User: The target is the molybdenum cofactor nucleotidyltransferase domain protein from Haloquadratum walsbyi.

Target sequence: MNNDPFPVISPPNESEQNSDVQAVLLAAGMSSRFGEKNKLVQSINGGLVIRQAAKTLLAADLSTTVVLGHDADRIREVLSDLSVSFRVNNEYETGQGTSVKIGTQTAVQSEADAVIIALGDMPNVSVSSVQALIATYECHSRSALASAYMGQRGNPVLFDRKHFDSLTEQQGDTGGRSILFETGDTALVETDDPGVVYDINTPSDIIG

Starting binder sequence: SLLEEFREEFRRAENQEEQLEVAVEYYIEFRDSEELEEFIRATAELLRKYFGGGYDESDARILLRELLRQQ

Computed backbone of the complex, before any changes:
Amino acid sequence: MNNDPFPVISPPNESEQNSDVQAVLLAAGMSSRFGEKNKLVQSINGGLVIRQAAKTLLAADLSTTVVLGHDADRIREVLSDLSVSFRVNNEYETGQGTSVKIGTQTAVQSEADAVIIALGDMPNVSVSSVQALIATYECHSRSALASAYMGQRGNPVLFDRKHFDSLTEQQGDTGGRSILFETGDTALVETDDPGVVYDINTPSDIIG
Amino acid sequence: SLLEEFREEFRRAENQEEQLEVAVEYYIEFRDSEELEEFIRATAELLRKYFGGGYDESDARILLRELLRQQ
Repeated sequence: MNNDPFPVISPPNESEQNSDVQAVLLAAGMSSRFGEKNKLVQSINGGLVIRQAAKTLLAADLSTTVVLGHDADRIREVLSDLSVSFRVNNEYETGQGTSVKIGTQTAVQSEADAVIIALGDMPNVSVSSVQALIATYECHSRSALASAYMGQRGNPVLFDRKHFDSLTEQQGDTGGRSILFETGDTALVETDDPGVVYDINTPSDIIG
Repeated sequence: SLLEEFREEFRRAENQEEQLEVAVEYYIEFRDSEELEEFIRATAELLRKYFGGGYDESDARILLRELLRQQ
């Protein structure tokens, strides 16, 4: 059921991939790990969840900036062998908007065509779902695209460079969500991937 | 073998916390041994089976390093 006013697009099978699309991985907030957390398990699982999300963006051939905050030094170490860039958001407790702002600044400075905003606590987003956003962006004249599963809006979300000024002015906890509703040309991209809507606290909650 | 003992204890652990404790315990035994790479591979296989996802040897290596640092 699609409760949003946005049309749902099936992604094309192919694209030319001529656009410079960069990824911002939001990893600054506290991870919702186990219900009862110990230091060892909480620290490691949080890093592994973020690491899986980062590997997906890299597998989609995206230059990736990881925005850190809570536990930044440990998370940086867990990602140390991956070819990602880091930014630190010291104001991460104010909401996702400041992390989106900080992460988008790299895309602005490198003059990227678009940015994909991905969440560090969604490790089950597939590579094909990320590729579907990019392919749809290149084949349709939409400036904002959100991943969807069975019509339900999820993450990640792609924003064309026309939105970079708005993204770098973000405050509070909106994280770019308001842009989806204000731009007038937003669409959902049907991924057939439940990983774009599920928020998984532990890997064991997904599969046995 | 020591590796077979590792696999059995990992499988018998009651939850992910205990599985990680087993992993670090055996990593201490394997870290300076000629069987280290086989242990890393075994750890990746166990993570794929019990933690889900596409864990590979690089994931296992990072996990073991971080678990040891927190001892």

All structures and binding changes here are computational predictions, not measurements.

Is it correct to say that L20->F/G52->P outperforms the starting binder?

Model: Correct, it is predicted to bind far better, and it becomes the parent sequence. In binder helix 2, L20 only grazes the target's V41 and N45, whereas the larger phenylalanine settles against V41 and I44, plausibly covering more hydrophobic surface. In the binder's loop, G52 has no lasting contact, but proline meets target I200, and the neighboring G53 backbone gains a hydrogen bond to target N124. Binder Y55 and L63 lose touch with target L48 and I44, respectively. The mutations arrive together, so neither can take sole credit.

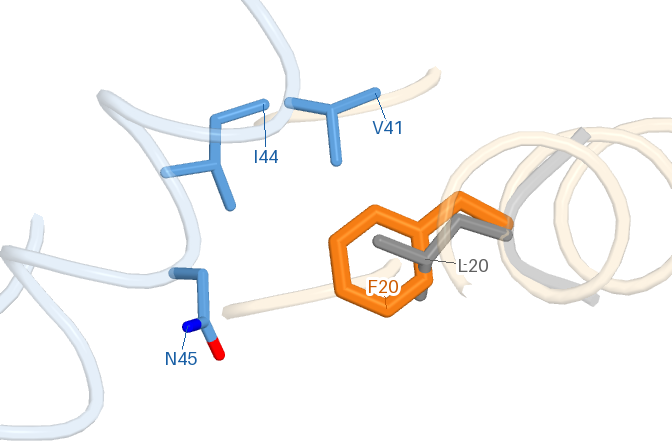
L20->F beside target V41, I44 and N45, with the old side chain in gray, the new one in orange and target residues in blue. Each close-up shows one of several predicted models, with close polar atoms joined by dashes; the discussion ignores those that don't recur across predictions.

User: Is F51->M/Q70->E a gain or a loss for binding?

Model: A predicted gain, and both mutations carry forward. In binder helix 3, F51 has no steady partner, while the flexible methionine reaches target L48. In helix 4, Q70 rests against target L40. Glutamate keeps that contact and adds packing and a salt bridge with target R74. A negative charge beside an arginine is a plausible benefit, though this pair does not separate the contributions.

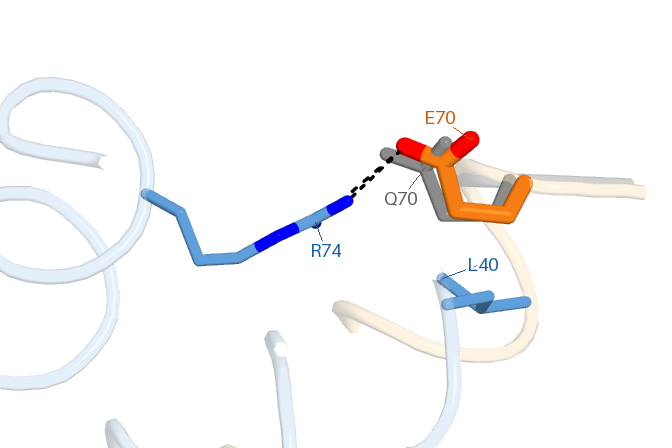
Q70->E with target L40 and R74.

User: Would you expect G53->I/D59->L to loosen the binder's hold?

Model: Yes, the predicted hold is far weaker, so the parent stays. The mutant has no reliable placement on the target, leaving only the old contacts to reason from. Binder D59, in helix 4, forms salt bridges with target R51 and K55 and a hydrogen bond with Q52, none of which a leucine side chain can make. Isoleucine also restricts the loop at G53, whose backbone bonds to target N124. Either change could be responsible.

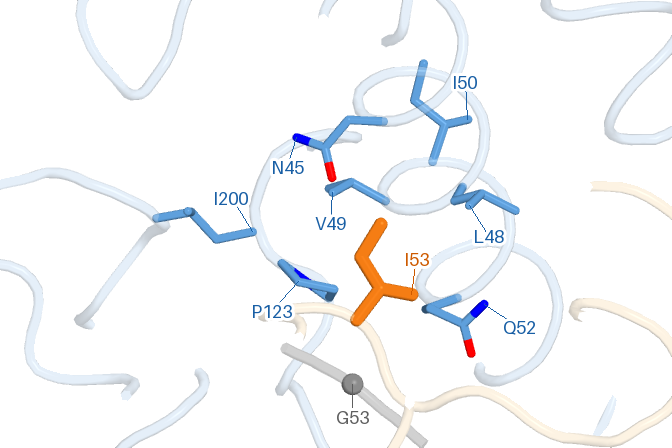
G53->I laid onto the parent's pose, near target residues including N45, L48, Q52, P123 and I200.

User: Does E17->N/P52->I improve binding?

Model: No, predicted binding is much worse, and neither mutation is kept. In binder helix 2, E17 hydrogen-bonds to target N38 and lies against N38 and V41. The shorter asparagine keeps the bond and the V41 contact but no longer packs against N38. Isoleucine at 52 trades proline's target partners, P123 and I200, for N124 and I206. Binder Q16 also loses its packing with target V41 and N45, and the G53 bond to target N124 disappears, suggesting that both helix and loop sit less well.

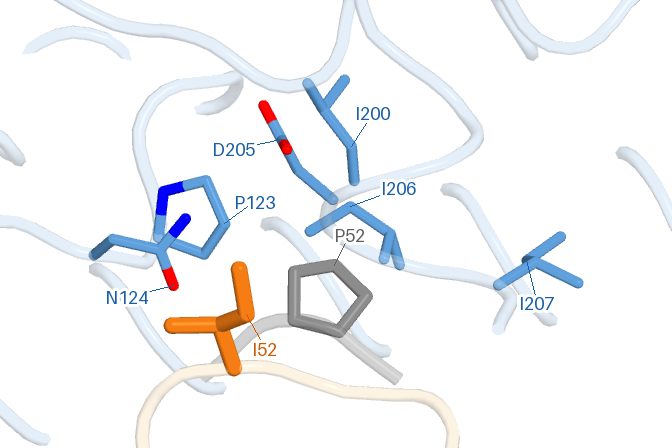
P52->I with nearby target residues including P123, N124, I200 and I206.

User: Is D59->W/E66->D something I'd regret ordering, binding-wise?

Model: Probably, since predicted binding falls sharply and no dependable bound arrangement emerges. The parent is unchanged. Tryptophan puts a bulky, neutral ring where binder D59 pairs with target R51 and K55. Further along helix 4, E66 touches target I44 and forms a salt bridge with R74, despite lying near the similarly charged E77. Aspartate keeps the charge but may lack the reach. Both mutants that replace D59 fare badly, although each carries another change.

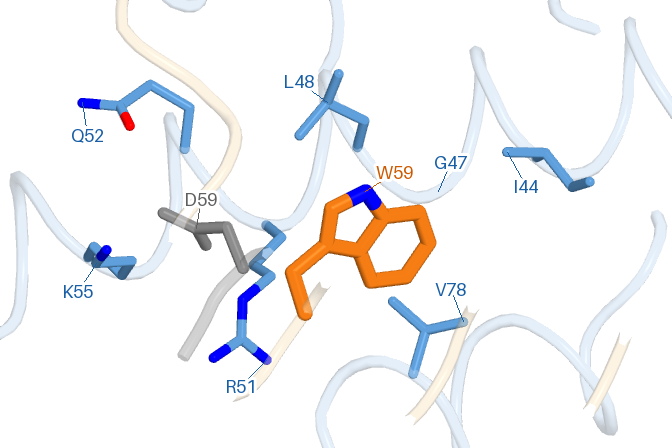
D59->W among target residues including L48, R51, Q52 and K55.

User: Is it correct to say that Q16->H/E17->F outperforms the parent sequence?

Model: Incorrect, it is predicted to underperform by a wide margin and is set aside. Binder Q16, in helix 2, lies against target V41 and N45 and hydrogen-bonds to N45, while histidine merely brushes V41. Phenylalanine at 17 still touches target N38 and V41, but cannot make glutamate's hydrogen bond to N38. Binder F20 also slips off target I44. These target asparagines seem to favor flexible polar partners over rings.

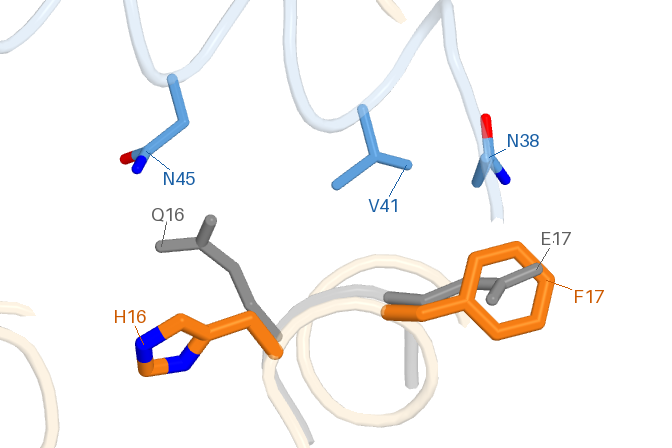
Q16->H/E17->F facing target N38, V41 and N45.

User: Is P52->G a gain or a loss?

Model: Seemingly a gain, by the prediction, and this mutant is the new parent sequence. Restoring glycine gives up proline's contacts with target P123 and I200, along with the G53 bond to target N124 and the F20 contact with target I44. In exchange, the backbone of binder G54 hydrogen-bonds to target K55. A more flexible loop may settle better, though the contacts alone do not clearly explain the gain. This also hints that F20 drove the first mutant's improvement.

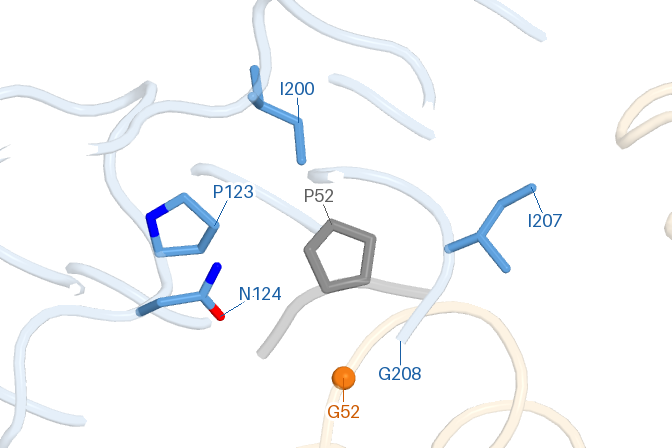
P52->G near target residues including P123, N124 and I200.

User: Would you expect Y55->A/I62->W to loosen the hold?

Model: Yes, it loosens in the prediction, so the parent stands. In the binder's loop, Y55 leans on target Q52, while alanine only skims Q52 and K55. In helix 4, I62 fits against target L48 and V78, and tryptophan extends this to I44, G47 and R51. Elsewhere, binder F20 regains target I44, the S58 backbone bonds to target R51, and D59 presses against target K55. However, D59 loses its bond to target Q52, and binder Q16 and L63 lose packing with target N45 and L48, respectively. The larger ring may displace its neighbors, or the missing tyrosine may be the cost.

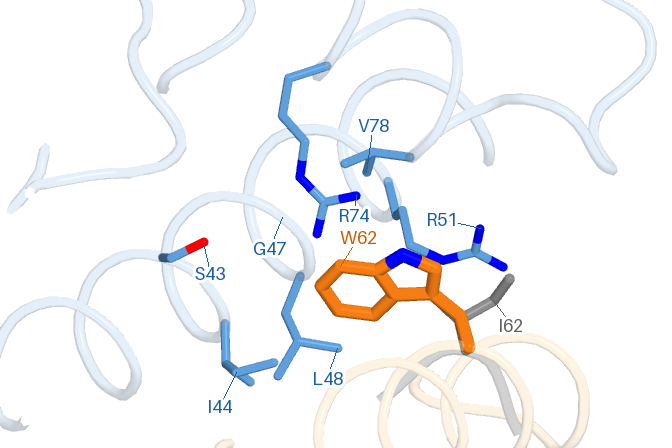
I62->W among target residues including I44, G47, L48, R51 and V78.

User: Does E70->T improve binding?

Model: No, it makes predicted binding worse, and E70 stays. Threonine still touches target L40, but loses both the packing and the salt bridge with target R74. This lone mutation suggests that the end of binder helix 4 benefits from a long, acidic side chain, consistent with the earlier gain when glutamate replaced glutamine.

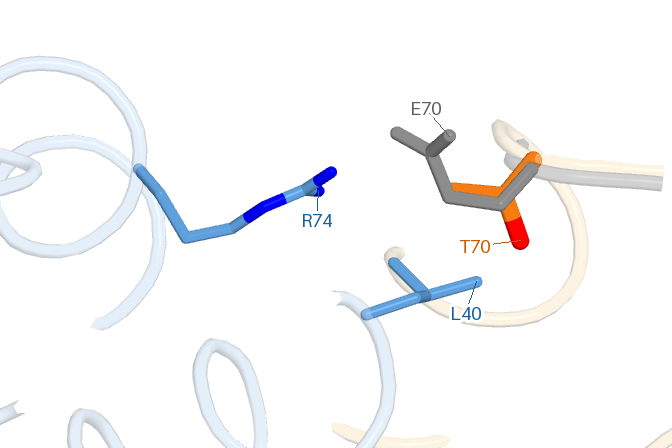
E70->T beside target L40 and R74.

User: Would I regret ordering Y50->F/M51->H?

Model: Probably, as binding is predicted to get worse, and the parent is retained. Both positions lie in binder helix 3, at the fringe of the interface. In the current parent, Y50 just grazes target I207 and G208, and M51 just grazes target N45 and L48. Neither replacement holds a steady contact. Such faint interactions explain little, so an effect on the binder's own packing is possible.

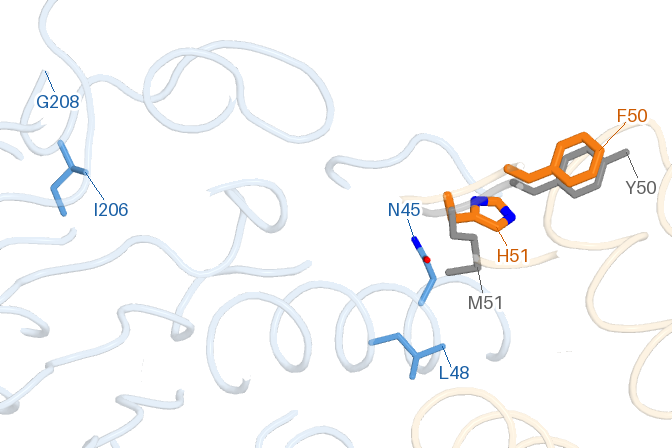
Y50->F/M51->H near target N45, L48, I206 and G208.

User: Is it correct to say that E17->Q/G54->D outperforms the parent?

Model: Incorrect, it falls far behind in predicted binding and is dropped. Glutamine at 17 keeps contact with target V41 but loses the hydrogen bond and packing with N38, despite resembling glutamate in shape. Aspartate at 54 loses glycine's backbone bond to target K55 and only brushes Q52 and K55. An acid near a lysine sounds attractive, but the loop may need a backbone shape that glycine adopts more easily.

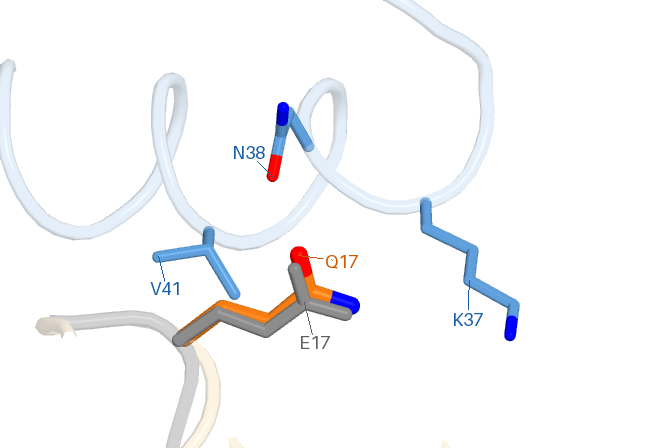
E17->Q beside target K37, N38 and V41.

User: Is Q16->F/E17->M a gain or a loss?

Model: A large predicted loss, leaving the parent in place. Phenylalanine at 16 touches target V41 but abandons N45. Methionine at 17 still lies against target N38 and V41, without the hydrogen bond. Binder Y55 picks up target L48, which is not enough to compensate. Hydrophobic contact here appears to be a poor substitute for bonding to the target's asparagines.

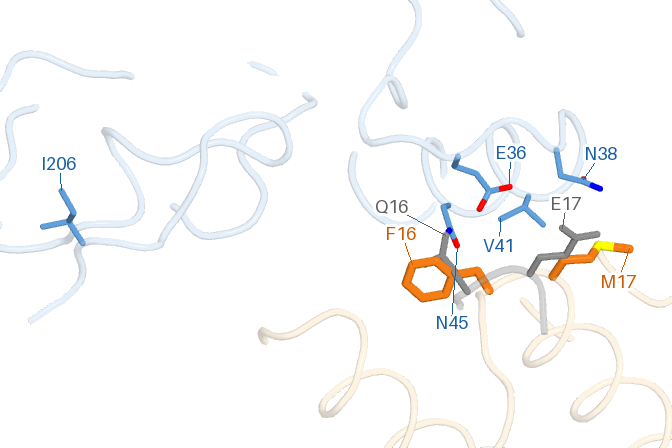
Q16->F/E17->M with target residues including N38, V41 and N45.

User: Would you expect F20->L/L63->I to loosen the hold?

Model: Yes, greatly, according to the prediction, which cannot dock this mutant convincingly. It is not carried forward. In the parent, binder F20 covers target V41 and N45, and L63 in helix 4 meets target L48. Leucine made only glancing contact at 20 in the starting binder, and isoleucine branches closer to the backbone, which may spoil the fit at 63. Their separate effects remain unknown.

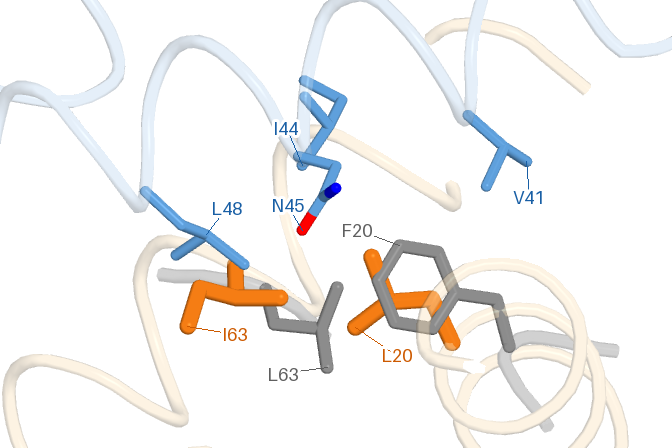
F20->L/L63->I with target V41, I44, N45 and L48.

User: Does R65->Q/L67->V improve binding?

Model: No, the modelled binding is far worse, so the parent holds. In binder helix 4, R65 hydrogen-bonds to the backbone of target E77, while the shorter glutamine finds no stable partner. Valine at 67 still contacts target I44, as leucine does. Further away, binder Q16 loses its packing with target V41 and N45, and G54 loses its bond to target K55, suggesting a wider shift in how the binder sits.

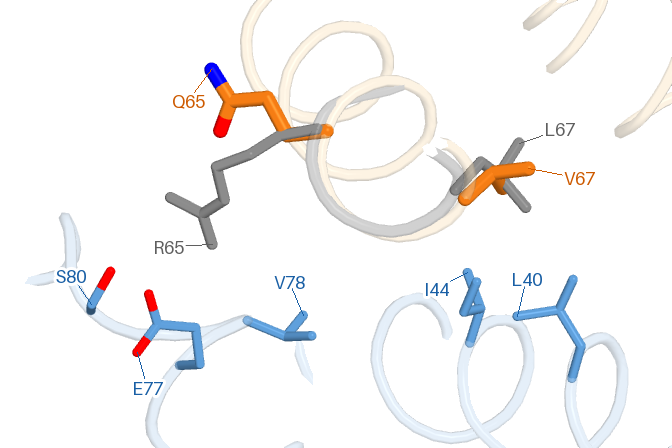
R65->Q/L67->V near target L40, I44, E77, V78 and S80.

User: Would I regret ordering L67->V alone?

Model: Probably, because predicted binding again drops steeply, and L67 stays. Here valine scarcely reaches target I44, which leucine rests against. Valine is shorter and less suited to helices, so it may weaken both the contact and the helix presenting it. This mutation is enough for a large loss, so the previous result cannot be pinned on R65->Q.

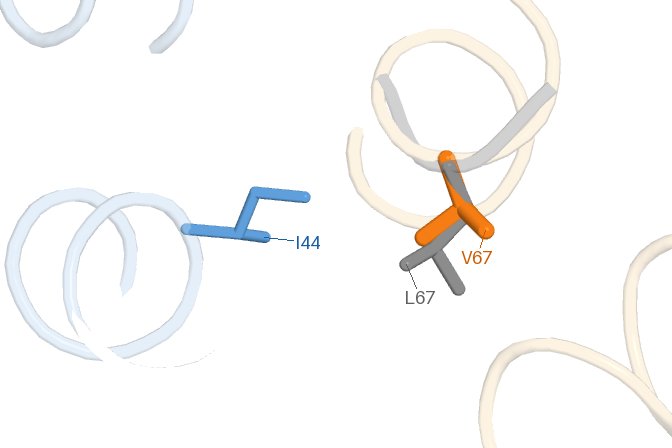
L67->V beside target I44.

User: Which design is best overall, and what does this target want from a binder?

Model: The best carries L20->F/F51->M/Q70->E, with glycine restored at 52. It is predicted to bind far better than the start, with a confidently modelled interface.

Final sequence: SLLEEFREEFRRAENQEEQFEVAVEYYIEFRDSEELEEFIRATAELLRKYMGGGYDESDARILLRELLREQ

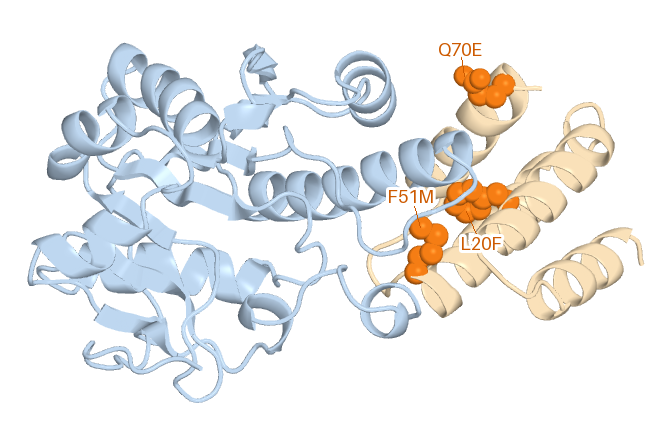
The whole final complex, with the target in pale blue, the binder in pale orange and side chains that differ from the start as orange spheres.

The predictions favor hydrophobic cover for the target's V41, I44, L48 and V78, supplied by binder F20 in helix 2 and I62, L63 and L67 in helix 4. Beside that patch, they favor polar partners: binder Q16 for target N45, E17 for target N38, and R65 for the backbone of target E77.

The target's basic residues call for acids. Binder D59 pairs with target R51 and K55 and bonds to Q52, supported by binder D56 at K55 and S58 at R51. Binder E66 and E70 both reach target R74. In the binder's loop, the predictions favor glycine at 52, with the G54 backbone bonding to target K55 and Y55 resting against target Q52.

The clearest things to avoid are valine at binder position 67, threonine at 70 and proline at 52, each compared through a single mutation. The predictions also disfavor replacing Q16, E17 or D59, adding side chains at 53 or 54, and enlarging I62, though that evidence comes only from paired mutations.